The target is the pG2 pseudoGTPase domain of Rho GTPase-activating protein 35 from the dog, Canis lupus familiaris.

Target sequence: RIVMCLMCGDPFSADDILFPVLQSQTCKSSHCGSNNSVLLELPIGLHKKRIELSILSYHSSFSIRKSRLVHGYIVFYSAKRKASLAMLRAFLCEVQDIIPIQLVALTDGAIDVLDNDLSREQLSEGEEIAQEIDGRFTSIPCSQPQHKLEIFHPFFKDVVDKKNI

The binder is a helical minibinder of 86 residues, starting as: GELTLEELRAIAEEMIIIAGEIVRSGNAPRRVRLILGFARHLRDDEEEDFDEIRRLHSRPELREFLRNLWRYLIRRRRADKRRRAQ

Computed backbone of the complex, before any changes:
Amino acid sequence: RIVMCLMCGDPFSADDILFPVLQSQTCKSSHCGSNNSVLLELPIGLHKKRIELSILSYHSSFSIRKSRLVHGYIVFYSAKRKASLAMLRAFLCEVQDIIPIQLVALTDGAIDVLDNDLSREQLSEGEEIAQEIDGRFTSIPCSQPQHKLEIFHPFFKDVVDKKNI
Amino acid sequence: GELTLEELRAIAEEMIIIAGEIVRSGNAPRRVRLILGFARHLRDDEEEDFDEIRRLHSRPELREFLRNLWRYLIRRRRADKRRRAQ
Repeated sequence: RIVMCLMCGDPFSADDILFPVLQSQTCKSSHCGSNNSVLLELPIGLHKKRIELSILSYHSSFSIRKSRLVHGYIVFYSAKRKASLAMLRAFLCEVQDIIPIQLVALTDGAIDVLDNDLSREQLSEGEEIAQEIDGRFTSIPCSQPQHKLEIFHPFFKDVVDKKNI
Repeated sequence: GELTLEELRAIAEEMIIIAGEIVRSGNAPRRVRLILGFARHLRDDEEEDFDEIRRLHSRPELREFLRNLWRYLIRRRRADKRRRAQ
């Protein structure tokens, strides 16, 4: 299974956000030919499944996703920047397959969401987009990077279950 | 060269018109609704937000991307007209 992690419209790489999550797993952080790939072994149902995560910026993804079969996307956008959401929509305009998608909104935490109308509007728009594409949605605060890979476990199950579609 | 803000907004307005026609006719594909949302960002967002979008695409890639969305909308409107004529 191949899952692409994309960061839309932001110079911060998905590595900065996902690295703490990947470290909380017993799966080793190994790279099998690509510096941006991580191999995971996850227990899904009664079997362990192997998932290759390719970590890319939105800009880097154009040529690669046309040349490879991709089974799922985890897509990050910033709740603080309208350009990030616009790039998210641009990406989604290009995806034609019914492929599992997990959207992740990056926030500055609860105080920013409470005090910032833009952040609230960006979160609301992201939720609407997820509903429109039948994808999953979550938000995570950048100031609290202690996230566990299990927040994505339902998404990984979707990827495994829809392999043959 | 580089697409100006006026050029981008003119393209956005035209995509909104076409996508809107398809949506109003009913049964709009998911991709048409996504394009409509993107075009509204191009029309409505502030100039500094556009500068980031322009910086993240090379000029030829952005022009080709917009042309492909345009062609898709035209094909969908034509298909919708054929369906209604039956």

The target's site is mostly helical. Its largely nonpolar centre includes A83, A86, M87, A90, L92 and C93. Around it lie the basic R81 and K82, the acidic D97, E132 and D134, and the rings of Y58, H59 and F62.

All structures and outcomes here are computed, and none has been tested in the laboratory. Each mutant is made from the best design so far, called the template, and compared with it.

## Mutant 1: R31Q + R33K + L34Y

In the binder's second helix, R31 hydrogen-bonds to the backbone of target C93, R33 forms a salt bridge with target E132, and L34 rests against target L92. Predicted affinity falls sharply, and the template is kept. The mutant cannot be placed reliably on the target. Tyrosine may be too bulky at position 34, but its effect cannot be separated from the loss of the arginines.

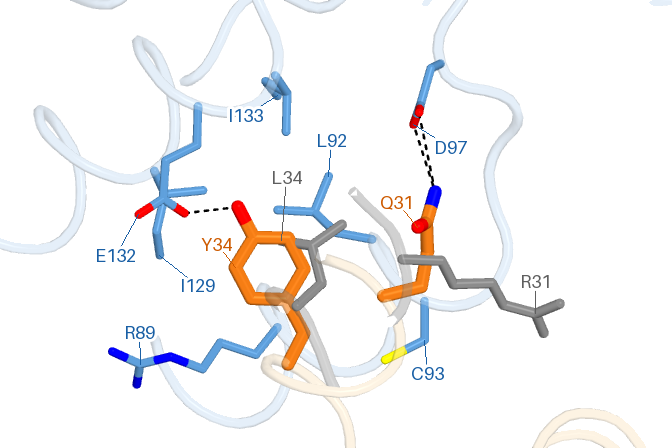
Binder changes L34Y and R31Q, with old side chains gray and new ones orange, are shown with target R89, L92, C93, D97, I129, E132 and I133 in blue. Throughout, dashed lines are the polar contacts of just the one model drawn; the text counts only contacts that most of the models share.

## Mutant 2: R30M + L56Y

Binder R30 touches target I133 and pairs with D134, while binder L56 touches target M87 and bonds through its backbone to H59. The pair is predicted to be deleterious and is dropped. M30 lies against target E132 and I133 without the salt bridge, and Y56 reaches target G9 while keeping M87. The lost charge, the larger ring or both may be responsible.

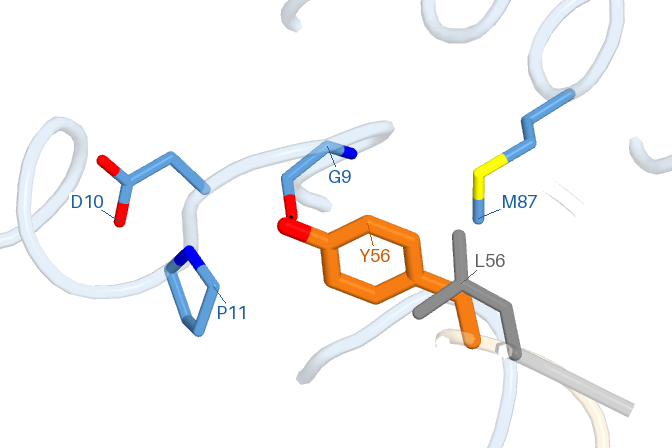
Binder L56Y is shown with target G9, D10, P11 and M87.

## Mutant 3: D49Y

D49, in the binder's third helix, only grazes target K82 and A83. With tyrosine, predicted binding is reduced, so aspartate stays. No dependable model of the complex emerges. A large ring may fit poorly where the small acid sits beside the target lysine.

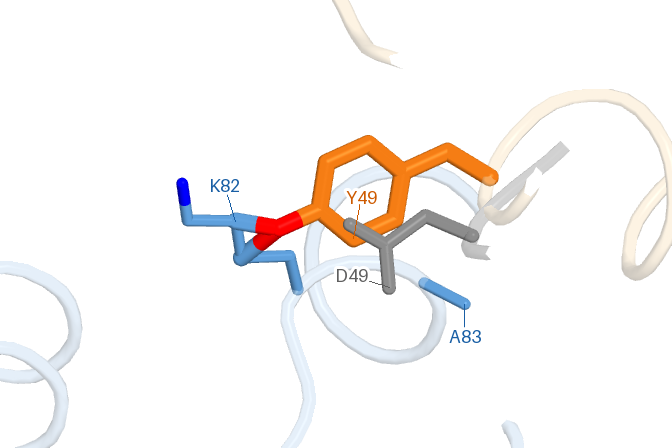
Binder D49Y appears beside target K82 and A83.

## Mutant 4: I35V

Binder I35 leans on target C93. Shortening it is predicted to be neutral, and the template keeps isoleucine. V35 scarcely reaches C93, while binder R30 gains contacts with target D97. Either the extra methyl group matters little or those contacts offset its loss.

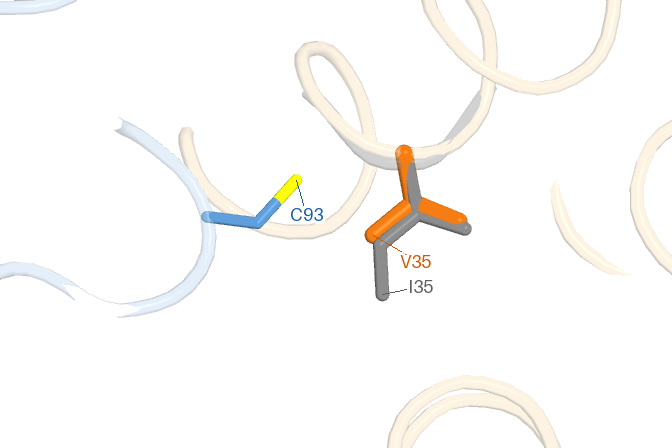
Binder I35V is shown with target C93.

## Mutant 5: L56I

Binder L56 sits against target M87, and its backbone bonds to target H59. Predicted affinity rises, and this mutant becomes the template. I56 keeps the hydrogen bond and now presses against H59, while binder R30 gains a salt bridge with target D97. Branching nearer the backbone may suit this surface without adding bulk.

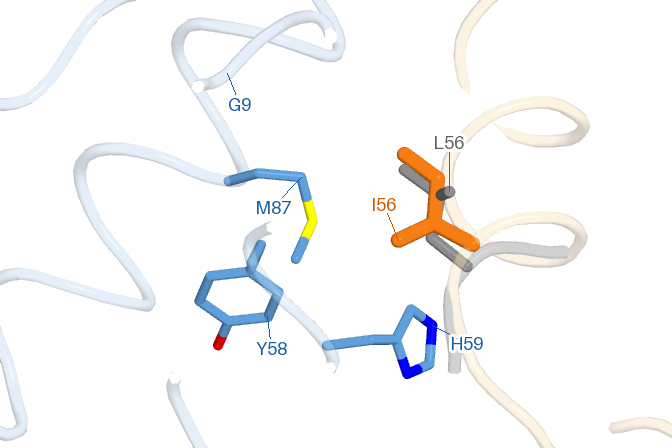
Binder L56I appears with target G9, Y58, H59 and M87.

## Mutant 6: L34M

Binder L34 contacts target L92 and C93. Methionine is predicted to be beneficial and is carried forward. M34 touches target L92, E132 and I133, and binder R30 trades its salt bridge with target D97 for backbone hydrogen bonds in that region. A flexible nonpolar chain may help this end of the helix settle, so the gain need not come from M34's own contacts.

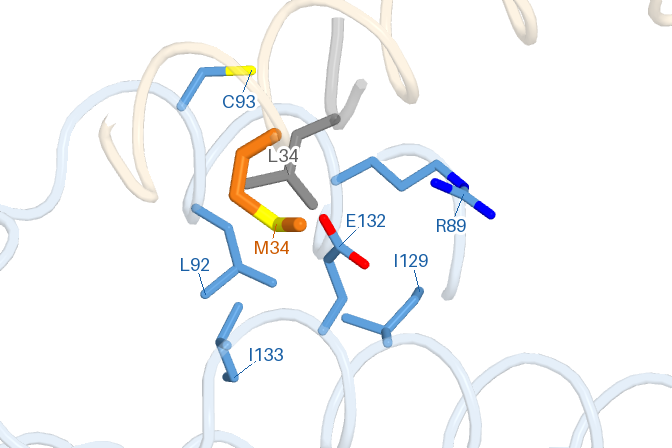
Binder L34M is shown with target R89, L92, C93, I129, E132 and I133.

## Mutant 7: R30M + G37Y

Binder R30 now bonds to the target backbone at Q96, D97, I99 and I133, whereas binder G37 just brushes target R89. Predicted binding is reduced, and neither change is kept. Y37 gains contacts with target R89, E125 and I129, but M30 makes none of the arginine's hydrogen bonds. That loss plausibly outweighs the new packing, although neither change is tested alone.

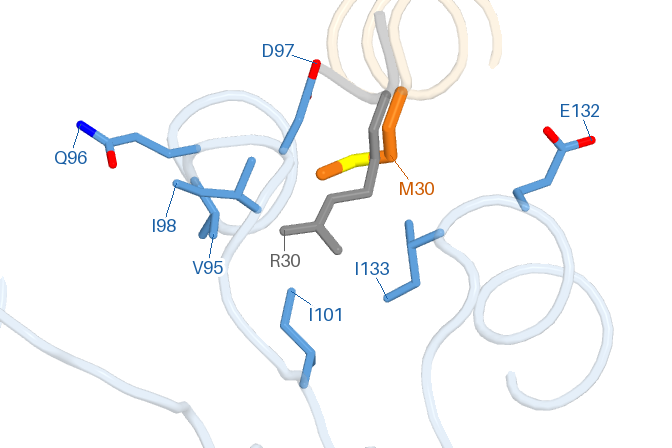
Binder R30M appears with target V95, Q96, D97, I98, I101, E132 and I133.

## Mutant 8: D49S

In this template, binder D49 rests against target K82. Predicted binding is essentially unchanged, and the template stands. S49 makes only glancing contact with target K82, A83 and A86. Taken with D49Y, this suggests that small size matters more here than negative charge.

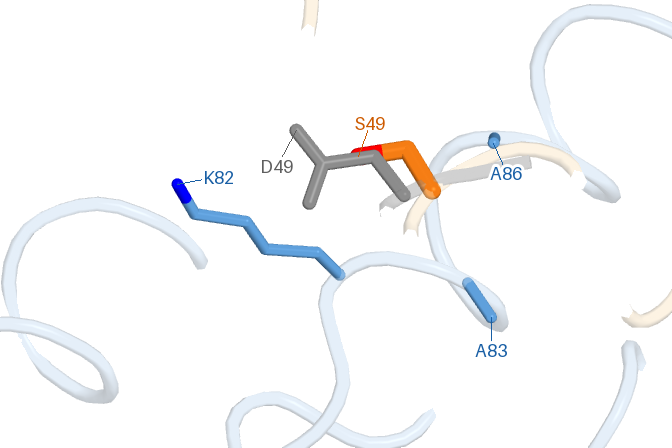
Binder D49S is shown with target K82, A83 and A86.

## Mutant 9: R30S

This change alone replaces binder R30, with its hydrogen bonds to the target backbone. Predicted affinity falls slightly, so arginine is retained. S30 hydrogen-bonds to target D97 and touches E132. A small polar residue apparently recovers part of what arginine supplies.

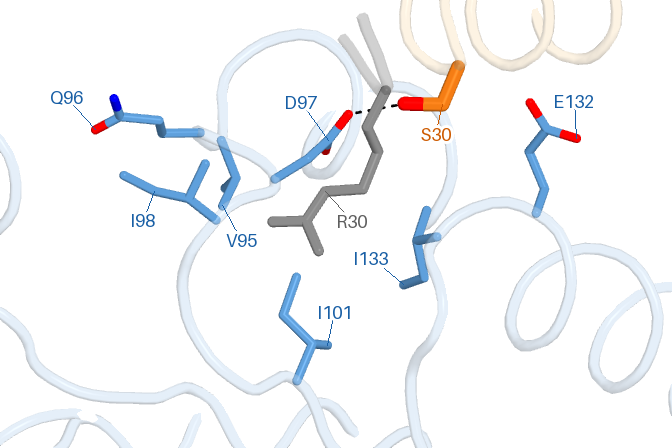
Binder R30S appears with target V95, Q96, D97, I98, I101, E132 and I133.

## Mutant 10: H41Y + H57F

Binder H41 lies against target R89, and binder H57 touches target Y58 and F62, hydrogen-bonding to the tyrosine. Together the changes are predicted to be deleterious, and both histidines stay. Y41 meets target A86, while F57 contacts target Y58 and M87. Phenylalanine's ring cannot supply the hydrogen bond, which may explain part of the decline.

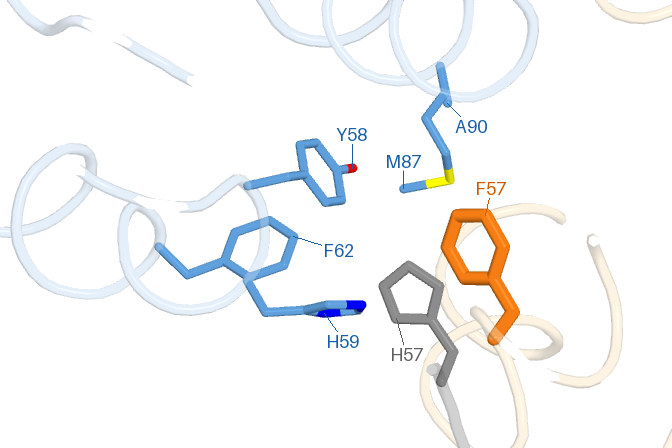
Binder H57F is shown with target Y58, H59, F62, M87 and A90.

## Mutant 11: F65Y

F65, in the binder's fourth helix, covers target A90 and E94. Adding a hydroxyl greatly reduces predicted binding, and the change is discarded. Y65 keeps both contacts and even bonds to the A90 backbone, but binder R30, R31 and R33 each lose a hydrogen bond. The hydroxyl may be costly to bury or may shift the binder, though the local contacts alone do not explain so large a fall.

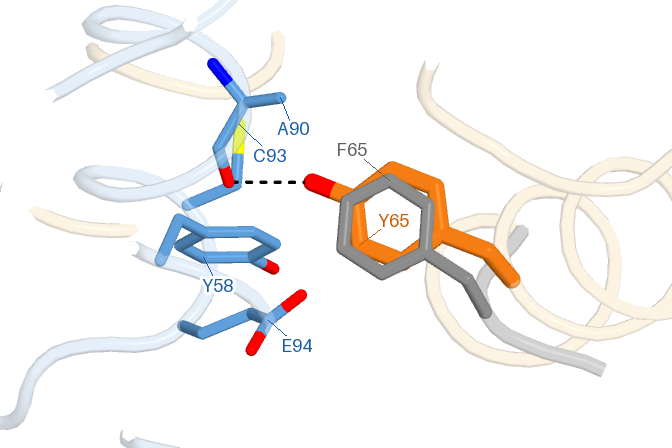
Binder F65Y appears with target Y58, A90, C93 and E94.

## Mutant 12: F38D + H57K

Binder F38 spans target R89, A90 and C93, while binder H57 engages target Y58 and F62. Predicted affinity falls steeply, leaving the template in place. The modelled arrangement is too uncertain to assign contacts. Putting a charge on the nonpolar centre is a likely cause, although H57K may contribute.

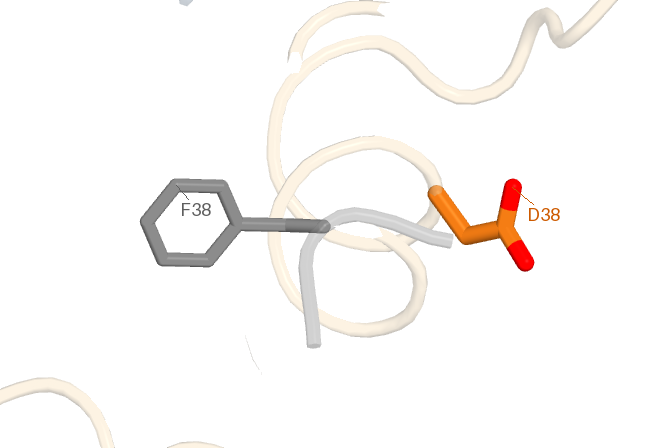
Binder F38D is shown with the old binder laid onto the new pose, where no target residue is close enough to draw.

## Mutant 13: R31Y + I35Y + I53W

Binder R31 and I35 both contact target C93, and binder I53 sits on target A86 and M87. The combination is predicted to be strongly deleterious and is set aside. No well-defined complex results. Three aromatic side chains may crowd the closely fitting helices, but none can be singled out.

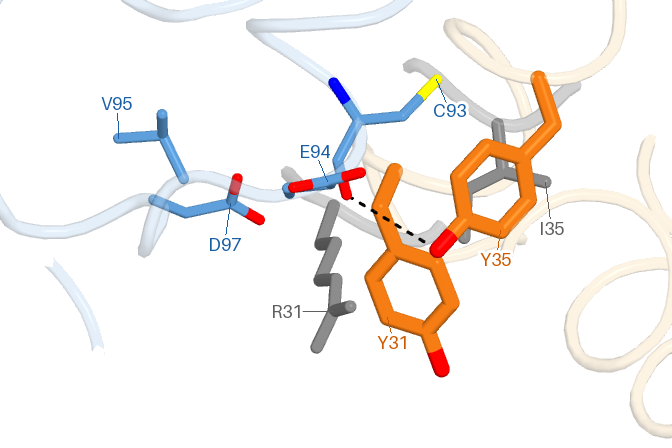
Binder R31Y and I35Y appear with target C93, E94, V95 and D97.

## Mutant 14: R33S + F38K + E61K

Binder R33 pairs with target E132, F38 covers the centre of the site, and E61 skims target H59. Predicted binding is greatly reduced, and the template is retained. The binder's position is again unresolved. Both mutants with a charge at position 38 fare badly, which suggests a need for a nonpolar residue, though both carry other changes.

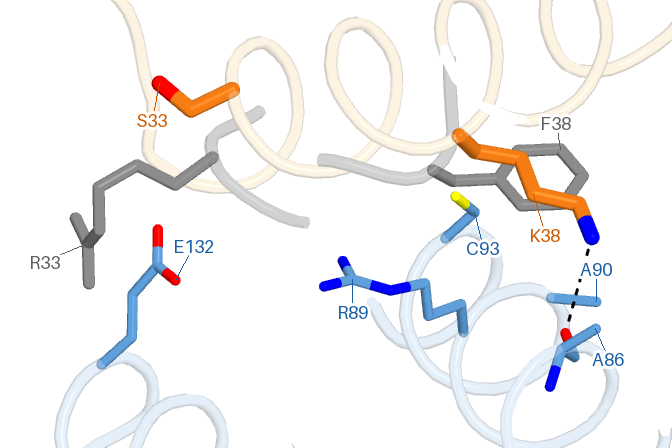
Binder F38K and R33S are shown with target A86, R89, A90, C93 and E132.

## Mutant 15: R30Y + H41A + E52W

Binder R30 bonds to the target backbone, H41 touches target R89, and E52 forms a salt bridge with target R81. Predicted affinity falls a long way, and all three are kept as they were. Y30 makes hydrogen bonds around target D97 and W52 reaches target G9 and D10, but the salt bridge is gone and A41 hardly meets the target. The new contacts seem a poor substitute for the old.

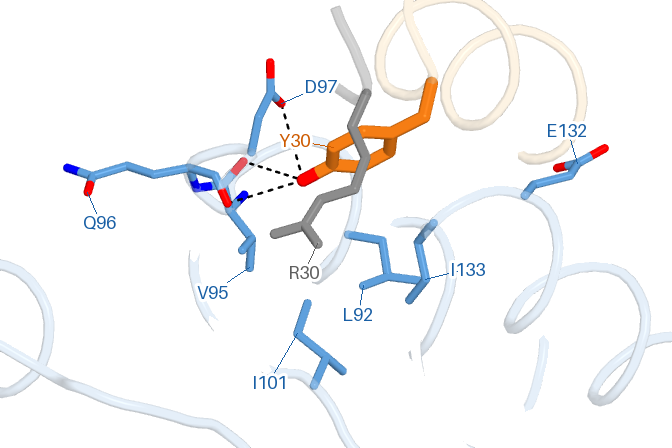
Binder R30Y appears with target L92, V95, Q96, D97, I101, E132 and I133.

## Mutant 16: M34K

Binder M34 nestles among target L92, E132 and I133. Lysine is predicted to be highly deleterious and is not adopted. The mutant has no trustworthy placement on the target. Because the two side chains are similar in length, the likely cause is a charge buried among nonpolar groups, despite the nearby E132.

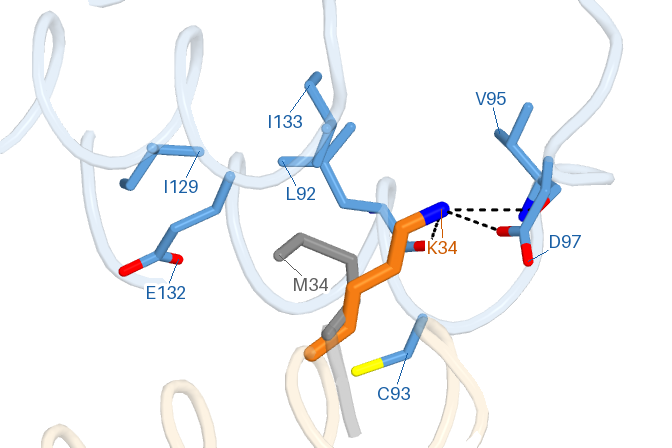
Binder M34K is shown with target L92, C93, V95, D97, I129, E132 and I133.

## Mutant 17: D45L + I53V

D45, in a binder loop, has no consistent target contact in this template, while binder I53 touches target A86 and M87. Predicted binding is improved, and both changes enter the template. L45 lightly brushes target K82, and V53 contacts target A83 and M87. Binder H41 gains contacts with target K82 and L85, although binder R30 loses hydrogen bonds. The smaller valine may let this end sit closer, but either change could carry the gain.

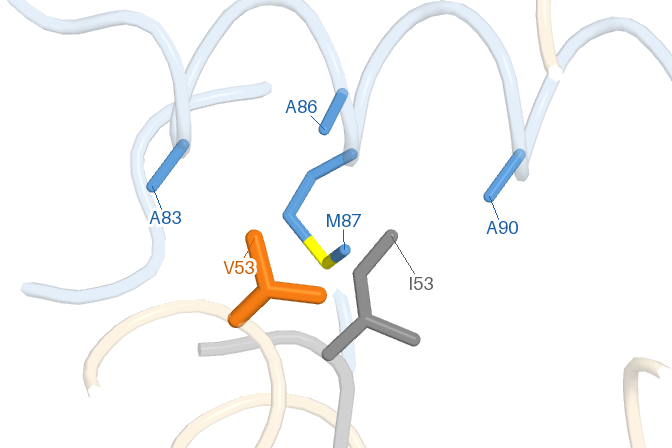
Binder I53V appears with target A83, A86, M87 and A90.

## Mutant 18: I17A + M34L + D44S

Binder I17 makes no lasting contact with the target, M34 touches target L92, C93, E132 and I133, and D44 grazes target K82. Predicted affinity rises, and the mutant becomes the template. A17 remains off the interface, L34 keeps all of those contacts except C93, and S44 hydrogen-bonds to K82 through both backbone and side chain. These bonds may help, but no change is isolated. Leucine now reaches the residues that methionine gained in mutant 6, so the preference between them may depend on context.

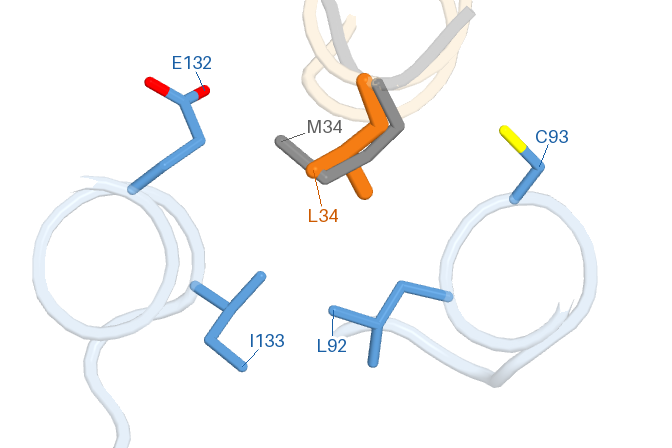
Binder M34L is shown with target L92, C93, E132 and I133.

## The resulting design

Mutant 18 is the best design overall, with predicted binding greatly improved over the start. It differs from the start by I17A + D44S + D45L + I53V + L56I.

Final sequence: GELTLEELRAIAEEMIAIAGEIVRSGNAPRRVRLILGFARHLRSLEEEDFDEVRRIHSRPELREFLRNLWRYLIRRRRADKRRRAQ

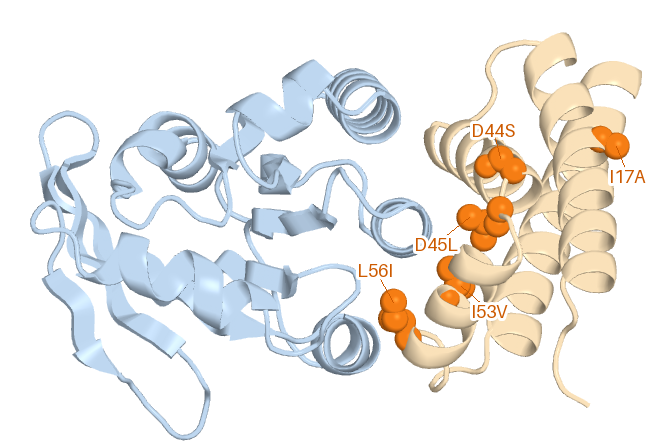
The final complex shows the target in pale blue and the binder in pale orange, with side chains that differ from the start as orange spheres.

The predictions favor a nonpolar binder core over the target's central helix: leucine or methionine at position 34 against target L92 and I133, and phenylalanine at 38 and 65 around target A90. Compact branched side chains suit binder position 35, beside target C93, and positions 53 and 56, beside target M87.

At the rim, they favor polar partners. Binder R30, R31 and R33 meet target D134, E94 and E132 respectively, and binder E52 meets target R81. Binder H41 and S44 hydrogen-bond to target K82, with L45 and a small residue at 49 alongside, and binder H57 bonds to target Y58.

Single changes argue against lysine at binder position 34 and tyrosine at 49 or 65. Combined changes argue, less directly, against a charge at 38, methionine at 30, and large aromatic residues in place of the compact side chains or charged rim, even when they add contacts.